# Reshaping a minibinder against JLP2

Our target is Protein JLP2, from Saccharomycetales.

The target sequence: MVYFYESKPTEYSTPYQIVMGKDKFENDLLIKWSYRELNYVWFHADKYSSGHVYLKLRPNEKTIDDIPQEVICDCLQLCKSESIQGNKMPQCTILITPWHNLRKNRYMNPGEVSFKSLRQCRKMECGARDNKILNRLAKTRVELFNNVEATLNEAKKTKNGDFFVNYIESNRSNLIEEEKLRKVAKKNQKKKNKQSKDEVTDDMQLEV

The starting binder: SEELELDELREERIKAMRKYARENLGWSDEKLDKLEAYFRGEIDDDDEEAVELVDKTLASGYLSRDEIGDLFFRVYV

Predicted starting complex, target first:
């Protein structure tokens, strides 16, 4: 599943789009189907497993130095919060590089990523968890659950840098309804399993 | 800076692999140039000739798959 968030530097600003992959297989798909016209910057905890966070830059923005500090803080907080080890730390180093600088090939294991150039990588520090930021971001969250690879493939064929901004704008209500239906179906299946014959399900967390 | 030191270490490892392939596999400068370009990320990751060169290096037994992987990247999960 791929998550989409919004960050506004001011109440009246056009929101920035943030994309997050939560598991190693979705993160591999995001890298596989990337293209230069997307113009996103990747965030990941240094030396810890974490979610992969991607921030859409505007056409006149080349690096994170061009972006409002409030938006950068939102990305840092989201990235740190999705690291089991990093989230516990009072401070976490976050690695930052353009999406197109990410490298993935057949010699890498699932969830592993490298860089074309280390000189394009930067580091920033994220302070302690800020639940005001994270709660605000959670209210903007939309989930793309179905047909993720097909949607990424379609985006790459268009070479449109605004594909995912437009996609979420057009599909927000449908995606929200789909998530509600999945949650209801999951609750009903859980009740059915307990009524027939249940077994404690192993809790498995996949982080990459 | 730390980034410059890591770049220098990567370049040392690429040069060592170039020397090995020349001396033990007998590769031409053209093949060695392509292998180095591949490790540096300067050509397509799916380039068939480059993949063949890396696979032949693996088959030689000089470096393990993990050691070859180290020549490509710093790993983040």
């Amino acid at each position: 599943m791929v998550y989409f968030y919004e960050s506004k530097p001011t109440e009246y600003s056009t929101p920035y789009q943030i994309v997050m992959g939560k598991d190693k297989f979705e993160n591999d798909l995001l890298i596989k189907w990337s293209y230069r016209e997307l113009n996103y910057v990747w965030f990941h905890a240094d030396k810890y497993s974490s979610g992969h966070v991607y921030l859409k830059l505007r056409p006149n923005e080349k690096t994170i130095d061009d972006i409002p500090q409030e938006v950068i803080c939102d990305c840092l907080q989201l990235c740190k919060s999705e690291s089991i080890q990093g989230n516990k730390m009072p401070q976490c180093t976050i690695l930052i590089t353009p999406w197109h600088n990410l490298r993935k090939n057949r010699y890498m294991n699932p969830g592993e990523v490298s860089f074309k150039s280390l000189r394009q990588c930067r580091k920033m520090e994220c302070g302690a968890r800020d639940n005001k930021i994270l709660n605000r971001l959670a209210k903007t969250r939309v989930e793309l659950f179905n047909n993720v690879e097909a949607t990424l493939n379609e985006a790459k064929k268009t070479k449109n840098g605004d594909f995912f901004v437009n996609y979420i704008e057009s599909n927000r209500s449908n995606l929200i309804e789909e998530e509600k239906l999945r949650k209801v179906a999951k609750k009903n299946q859980k009740k059915k399993n307990k009524q027939s014959k249940d077994e404690v399900t192993d809790d498995m967390q996949l982080e990459v | 800076s730390e980034e410059l030191e890591l770049d220098e270490l990567r370049e040392e490892r690429i040069k060592a692999m170039r020397k090995y392939a020349r001396e033990n596999l007998g590769w031409s400068d053209e093949k060695l140039d392509k292998l180095e370009a591949y490790f540096r990320g300067e050509i397509d990751d799916d380039d068939e000739e480059a993949v063949e060169l890396v696979d032949k290096t693996l088959a030689s037994g000089y470096l393990s798959r993990d050691e070859i992987g180290d020549l490509f990247f710093r790993v983040y999960v």

Nothing here has been tested at the bench, so every structure and every effect on binding is a model's prediction.

## 1. Design with Y38W, L58P and F72N

We begin with three changes. The binder's Y38, in helix 2, hydrogen-bonds through its backbone to the target's R103 and rests against target Y107. L58 in helix 3 also touches Y107, while F72 in helix 4 meets the target's R103, Y107, M108 and S114.

Together they are predicted to be severely damaging, and the starting design remains the incumbent. The model cannot place this binder reliably, so we have no new contacts to read. Proline may disrupt helix 3, and asparagine offers little of phenylalanine's nonpolar surface, but we cannot single out a cause.

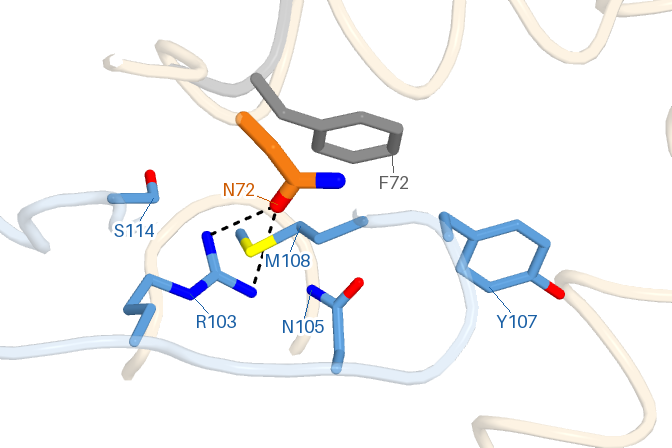
F72N beside target R103, N105, Y107, M108 and S114, with the old side chain gray, the new one orange and the target's residues blue. Each close-up shows one of several predicted models, with close polar atoms joined by dashes; the text goes by what most predictions agree on, which may be fewer bonds.

## 2. Design with L4D, Y38F and V51L

The binder's L4, in helix 1, has no lasting partner. Y38 touches target R103 and Y107, and V51 in helix 3 lies against target R106, with a backbone hydrogen bond to Y107.

By the model, this design is more likely to bind, and all three changes go forward in a new incumbent. D4 forms a salt bridge with the target's R119. F38 keeps the bond to R103 but leaves Y107, and L51 spreads across target N105, R106 and Y107. The binder's D45 also gains contact with target K104. An acid facing an arginine and a longer side chain along the target's loop are both plausible contributors.

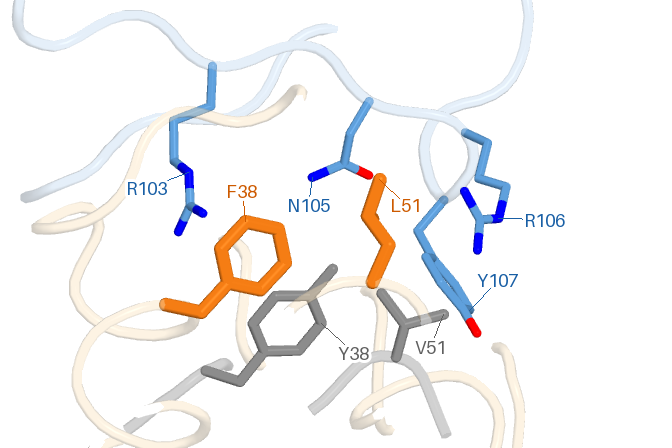
V51L and Y38F, with target R103, N105, R106 and Y107.

## 3. Design with F38Y and V54I

Now we restore the hydroxyl at binder position 38, whose backbone bonds to target R103, and enlarge V54 in helix 3, which touches target Y107.

The pair is predicted to be strongly damaging, so we keep design 2. Y38 gains a hydrogen bond to the target's N105, and I54 still meets Y107. But the binder's D45 loses its hold on N105 and its packing with K104. Perhaps tyrosine competes with D45 for N105, though the bulkier isoleucine could also be responsible. Notice that a new hydrogen bond need not be a net gain.

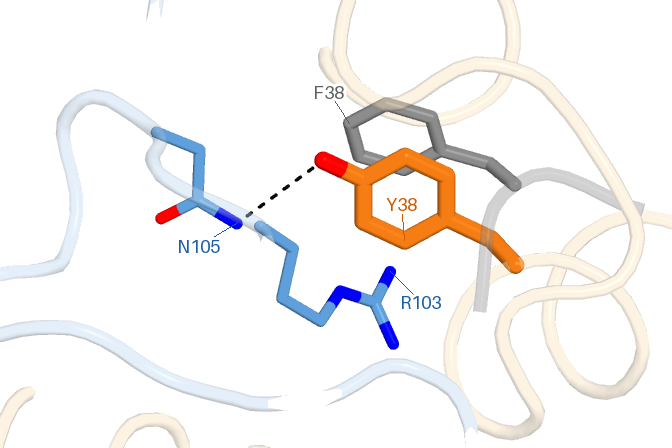
F38Y, with target R103 and N105.

## 4. Design with E48P and F73G

The binder's E48, in helix 3, makes a salt bridge with target R106. F73, in the loop after helix 4, leans on target K116 and L118.

This design is much less likely to bind, by the model, and the incumbent stands. P48 has no stable partner, and G73 only grazes the target's V113 and S114. We have removed a charge pair and an aromatic ring at once, and either loss could matter.

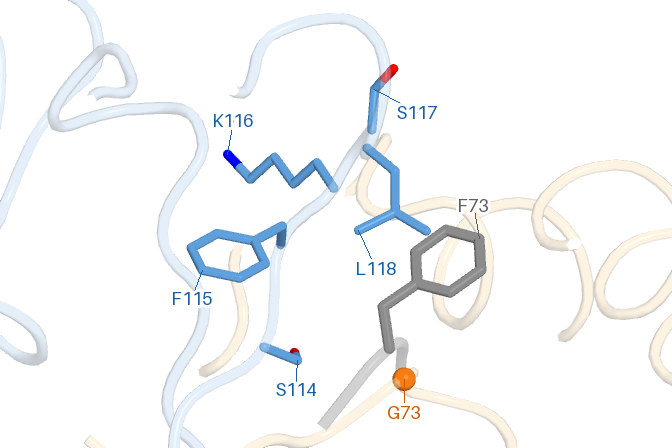
F73G, with target S114, F115, K116, S117 and L118.

## 5. Design with D4F and L51V

Here we replace the binder's D4, paired with target R119, and shorten L51, which lies along target N105, R106 and Y107.

The predicted damage is large, and neither change is kept. F4 touches R119 but cannot complement its charge. V51 retreats from N105, while binder D45 lets go of target K104 and binder E48 loses its bridge to R106. Since F38 is still present, it apparently cannot sustain the gain of design 2 alongside these replacements.

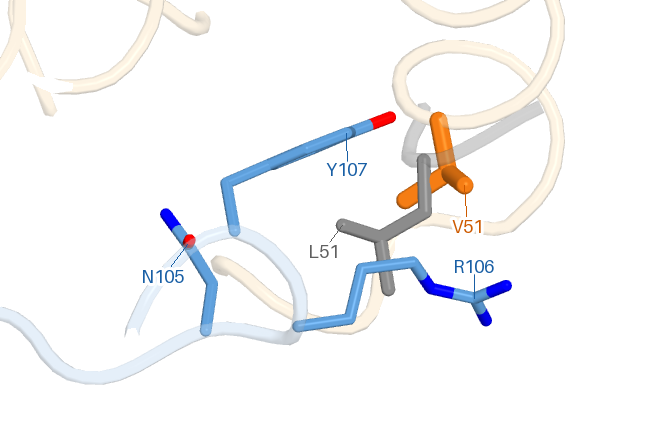
L51V, with target N105, R106 and Y107.

## 6. Design with R65M and F73L

In helix 4, the binder's R65 hydrogen-bonds to the backbone of target R106 and lies against Y107. F73 contacts target K116 and L118.

The model makes this design far less likely to bind, leaving design 2 in place. M65 still touches Y107, but it has no side-chain donor for the hydrogen bond. L73 only brushes target V113, S114 and L118, and the binder's D45 and E48 lose contacts too. Nonpolar bulk alone seems an incomplete substitute at one or both positions.

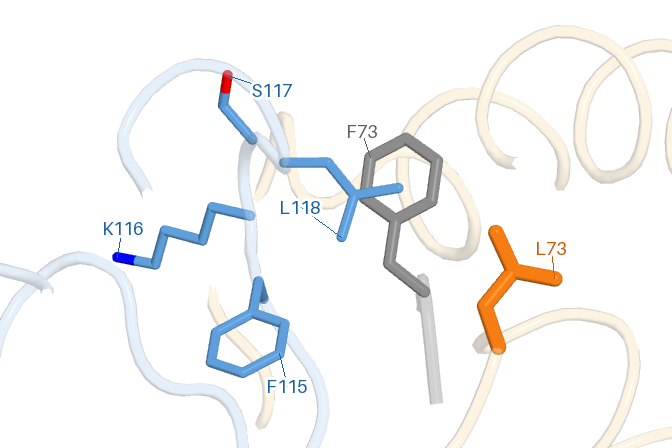
F73L, with target F115, K116, S117 and L118.

## 7. Design with K31D and F72M

The binder's K31, in helix 2, makes no persistent contact. F72 sits against target R103, Y107 and M108, and has backbone hydrogen bonds involving S114 and F115.

These changes are predicted to be advantageous, and both enter the incumbent. M72 contacts the target's R103, N105 and Y107 and retains the backbone pairing with F115. Over in helix 1, binder D7 gains hydrogen bonds to target S117 and the backbone of R119. Flexible methionine may let the binder settle more closely. D31 has no steady partner either, though its negative charge could help at a distance, given this arginine-rich site.

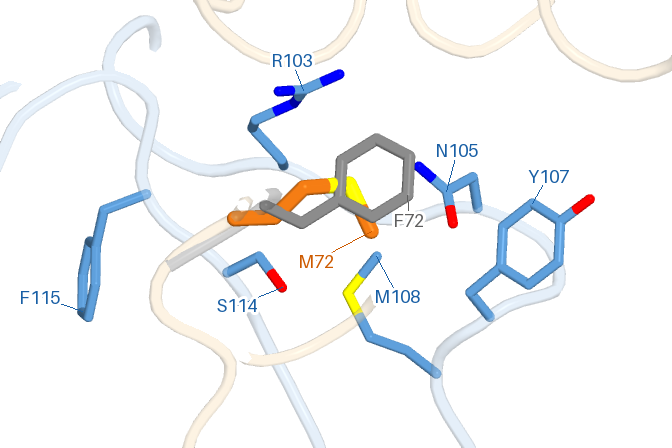
F72M, with target R103, N105, Y107, M108, S114 and F115.

## 8. Design with G41L, D45K and F73A

Between binder helices 2 and 3, G41 skims target R103 and K116, while D45 forms a salt bridge with R103 and hydrogen bonds with K104 and N105. F73 now lies on target F115, S117 and L118.

The combination is predicted to be heavily damaging, so design 7 stays. No trustworthy binding arrangement emerges. Lysine at 45 would put a positive charge beside the target's R103 and K104, a likely source of repulsion. Losing the ring at 73 or the flexibility of glycine could also contribute.

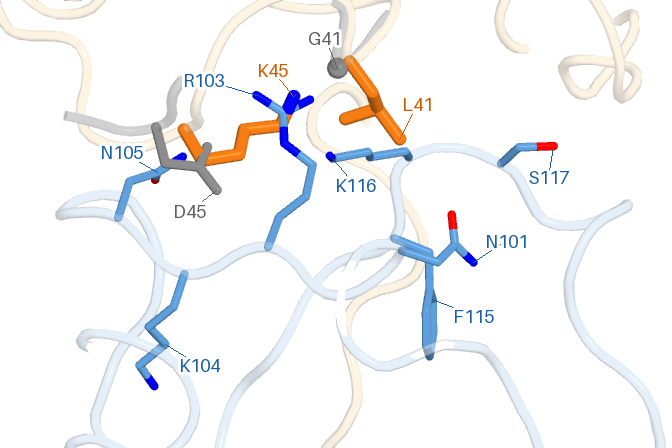
D45K and G41L laid onto the incumbent's pose, with target N101, R103, K104, N105, F115, K116 and S117.

## 9. Design with F73L and V75T

We return to the binder's F73, against target F115, S117 and L118. Nearby V75 pairs its backbone with target V113 and touches F115.

Binding becomes far less likely, by the model, and we discard both changes. L73 keeps only L118. T75 preserves the backbone pairing and contacts V113 and F115, but brings a hydroxyl among nonpolar neighbours. The binder's M72 also loses its backbone bond to F115. Every replacement of F73 so far has come with a large predicted loss, which suggests that the ring matters, although it has never changed alone.

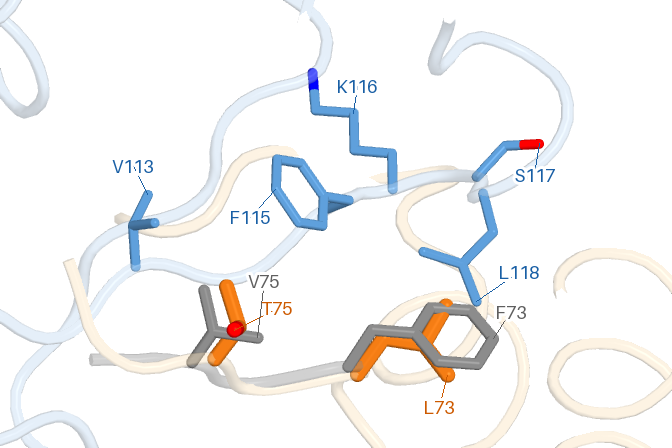
F73L and V75T, with target V113, F115, K116, S117 and L118.

## 10. Design with F38H and R40A

Both positions belong to binder helix 2. F38 bonds through its backbone to target R103, and R40 makes only glancing contact with R103 and K116.

Here the prediction is one of severe damage, and the incumbent is unchanged. The model finds no dependable placement, so contacts cannot explain the result. Histidine could in principle make the same backbone bond, which hints that the side chain at 38, or R40, has another role, perhaps in supporting the fold.

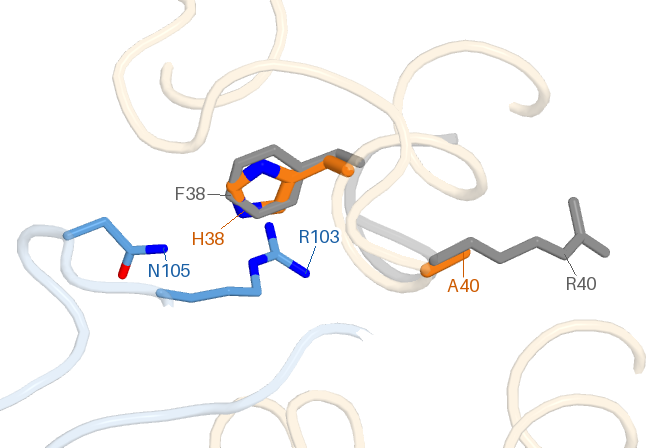
F38H and R40A laid onto the incumbent's pose, with target R103 and N105.

## 11. Design with D4I and F39Y

The binder's D4 lies against target R119 and forms a salt bridge with it. F39, in helix 2, makes a backbone hydrogen bond to target R103.

This design is less likely to bind, by the model, and is set aside. I4 hardly reaches R119, while Y39 keeps the backbone bond. Binder R10 now sits near the like-charged R103, and D45 loses its hydrogen bond to target N105. As in design 5, giving up the acid at position 4 is a plausible cost.

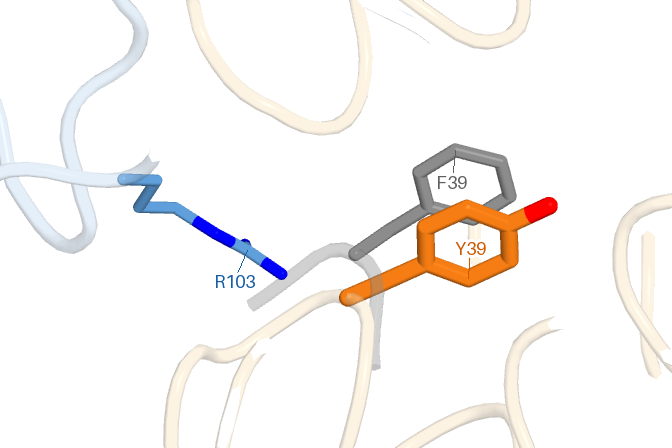
F39Y, with target R103.

## 12. Design with V75I and Y76R

In the binder's tail, V75 pairs with the backbone of target V113 and touches F115. Y76 rests on target G111.

The model predicts these changes to be advantageous, and we carry both forward as the incumbent. I75 keeps the backbone bond and packs with both V113 and F115, so its extra carbon may fill this nonpolar patch better. Threonine reached the same residues in design 9, so touching them is evidently not enough. R76 only skirts the target's G111 and E112, and any attraction to that glutamate remains a guess.

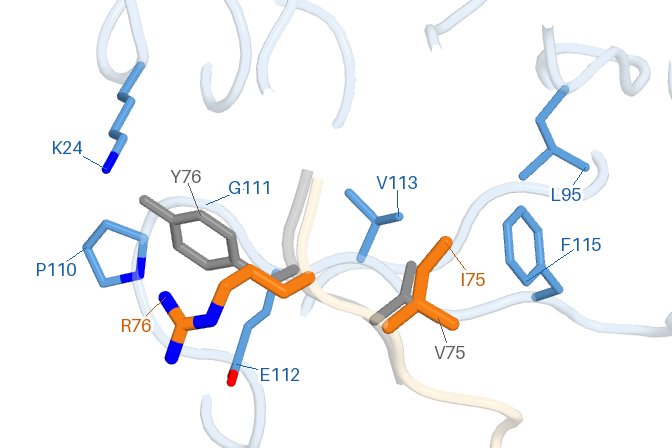
V75I and Y76R, with target K24, L95, P110, G111, E112, V113 and F115.

## 13. Design with L6N and I43Y

The binder's L6, in helix 1, contacts target L118. I43, in the loop after helix 2, is only marginally in touch with target R103.

Both together are predicted to be tolerated, with essentially no change, so design 12 remains. N6 still meets L118, and Y43 stays at the fringe of R103. These positions probably sit at the rim, where the choice of side chain matters less.

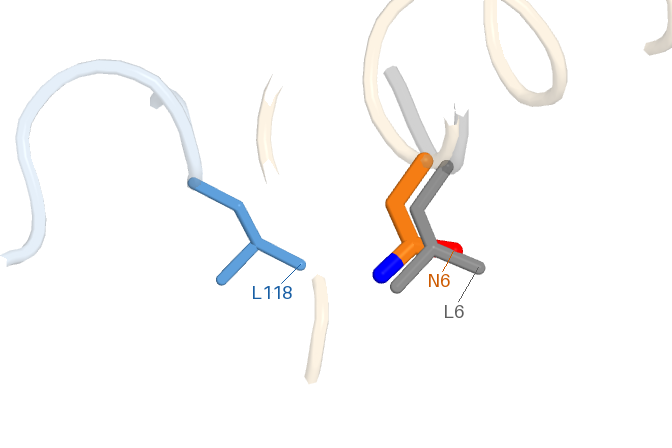
L6N, with target L118.

## 14. Design with L6M, D55V and I75V

Again the binder's L6 touches target L118. D55, in helix 3, forms a salt bridge with target R106 and hydrogen-bonds to Y107, while I75 covers target V113 and F115.

The set is predicted to be damaging, and the incumbent holds. M6 keeps its contact, but V55 has no regular partner, and V75 loses its packing with V113 while keeping the backbone bond. Binder D45 also releases target N105. Given how position 6 behaved in design 13, the lost acid and the shorter side chain at 75 are the likelier causes.

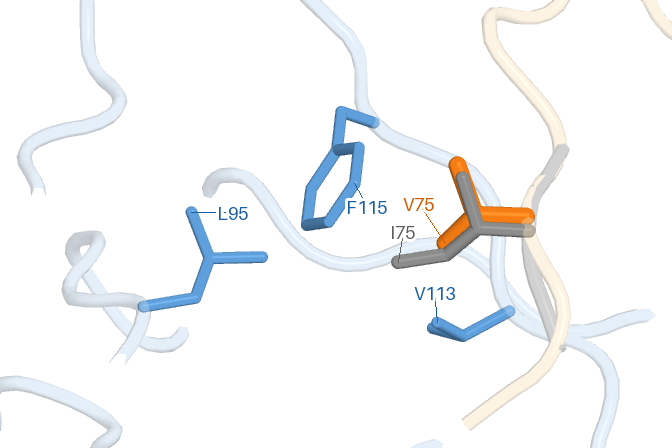
I75V, with target L95, V113 and F115.

## 15. Design with E3P, I43V and E52A

The binder's E3, near the start of helix 1, touches target L118. I43 brushes target R103, and E52 in helix 3 brushes target R106.

By the model, binding is about as likely as before, and we retain the incumbent. P3 still touches L118, and V43 and A52 remain peripheral. Proline is probably acceptable here because a helix's first turn does not need its backbone hydrogen-bond donor.

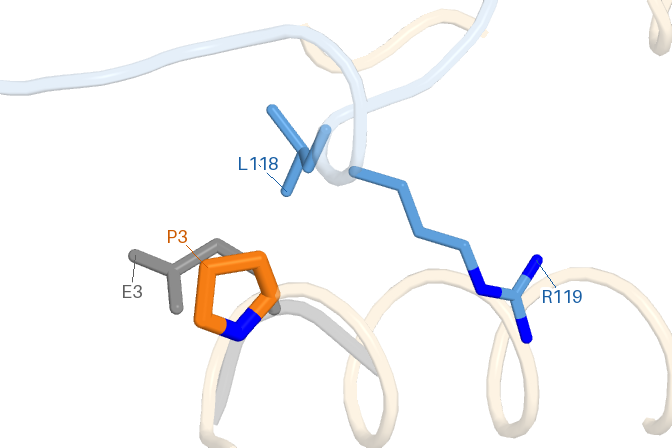
E3P, with target L118 and R119.

## What the predictions favor

The best overall is design 12, which carries L4D, K31D, Y38F, V51L, F72M, V75I and Y76R. The model places it confidently and finds it far more likely to bind than the starting design.

Its sequence: SEEDELDELREERIKAMRKYARENLGWSDEDLDKLEAFFRGEIDDDDEEALELVDKTLASGYLSRDEIGDLMFRIRV

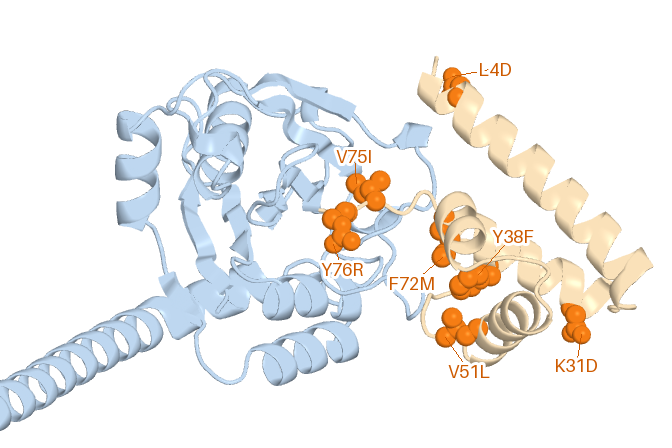
The whole final complex, with the target pale blue, the binder pale orange and the side chains that differ from the start as orange spheres.

Our changes always came in groups, so preferences at single positions are inferences. The predictions favor a binder that follows the target's long loop from R103 to S117 and meets its arginines with acids: D45 at R103, E48 and D55 at R106, and D4 and D7 at R119 in the adjoining helix.

Around the target's Y107, they favor nonpolar L51, V54, I68 and M72, with D55 and R65 supplying hydrogen bonds. Phenylalanines at binder positions 38 and 39 bond through their backbones to target R103. The binder's tail pairs its backbone with target F115, V113 and G111. There the preference is for an aromatic ring at 73 and isoleucine at 75, while V77 reaches the target's strand residues W42, H44 and H52.

Binder positions 3, 6, 43 and 52 appear forgiving. The predictions argue against removing or reversing the acids that pair with arginines, shrinking F73, putting a polar group at 75, or placing proline in helix 3.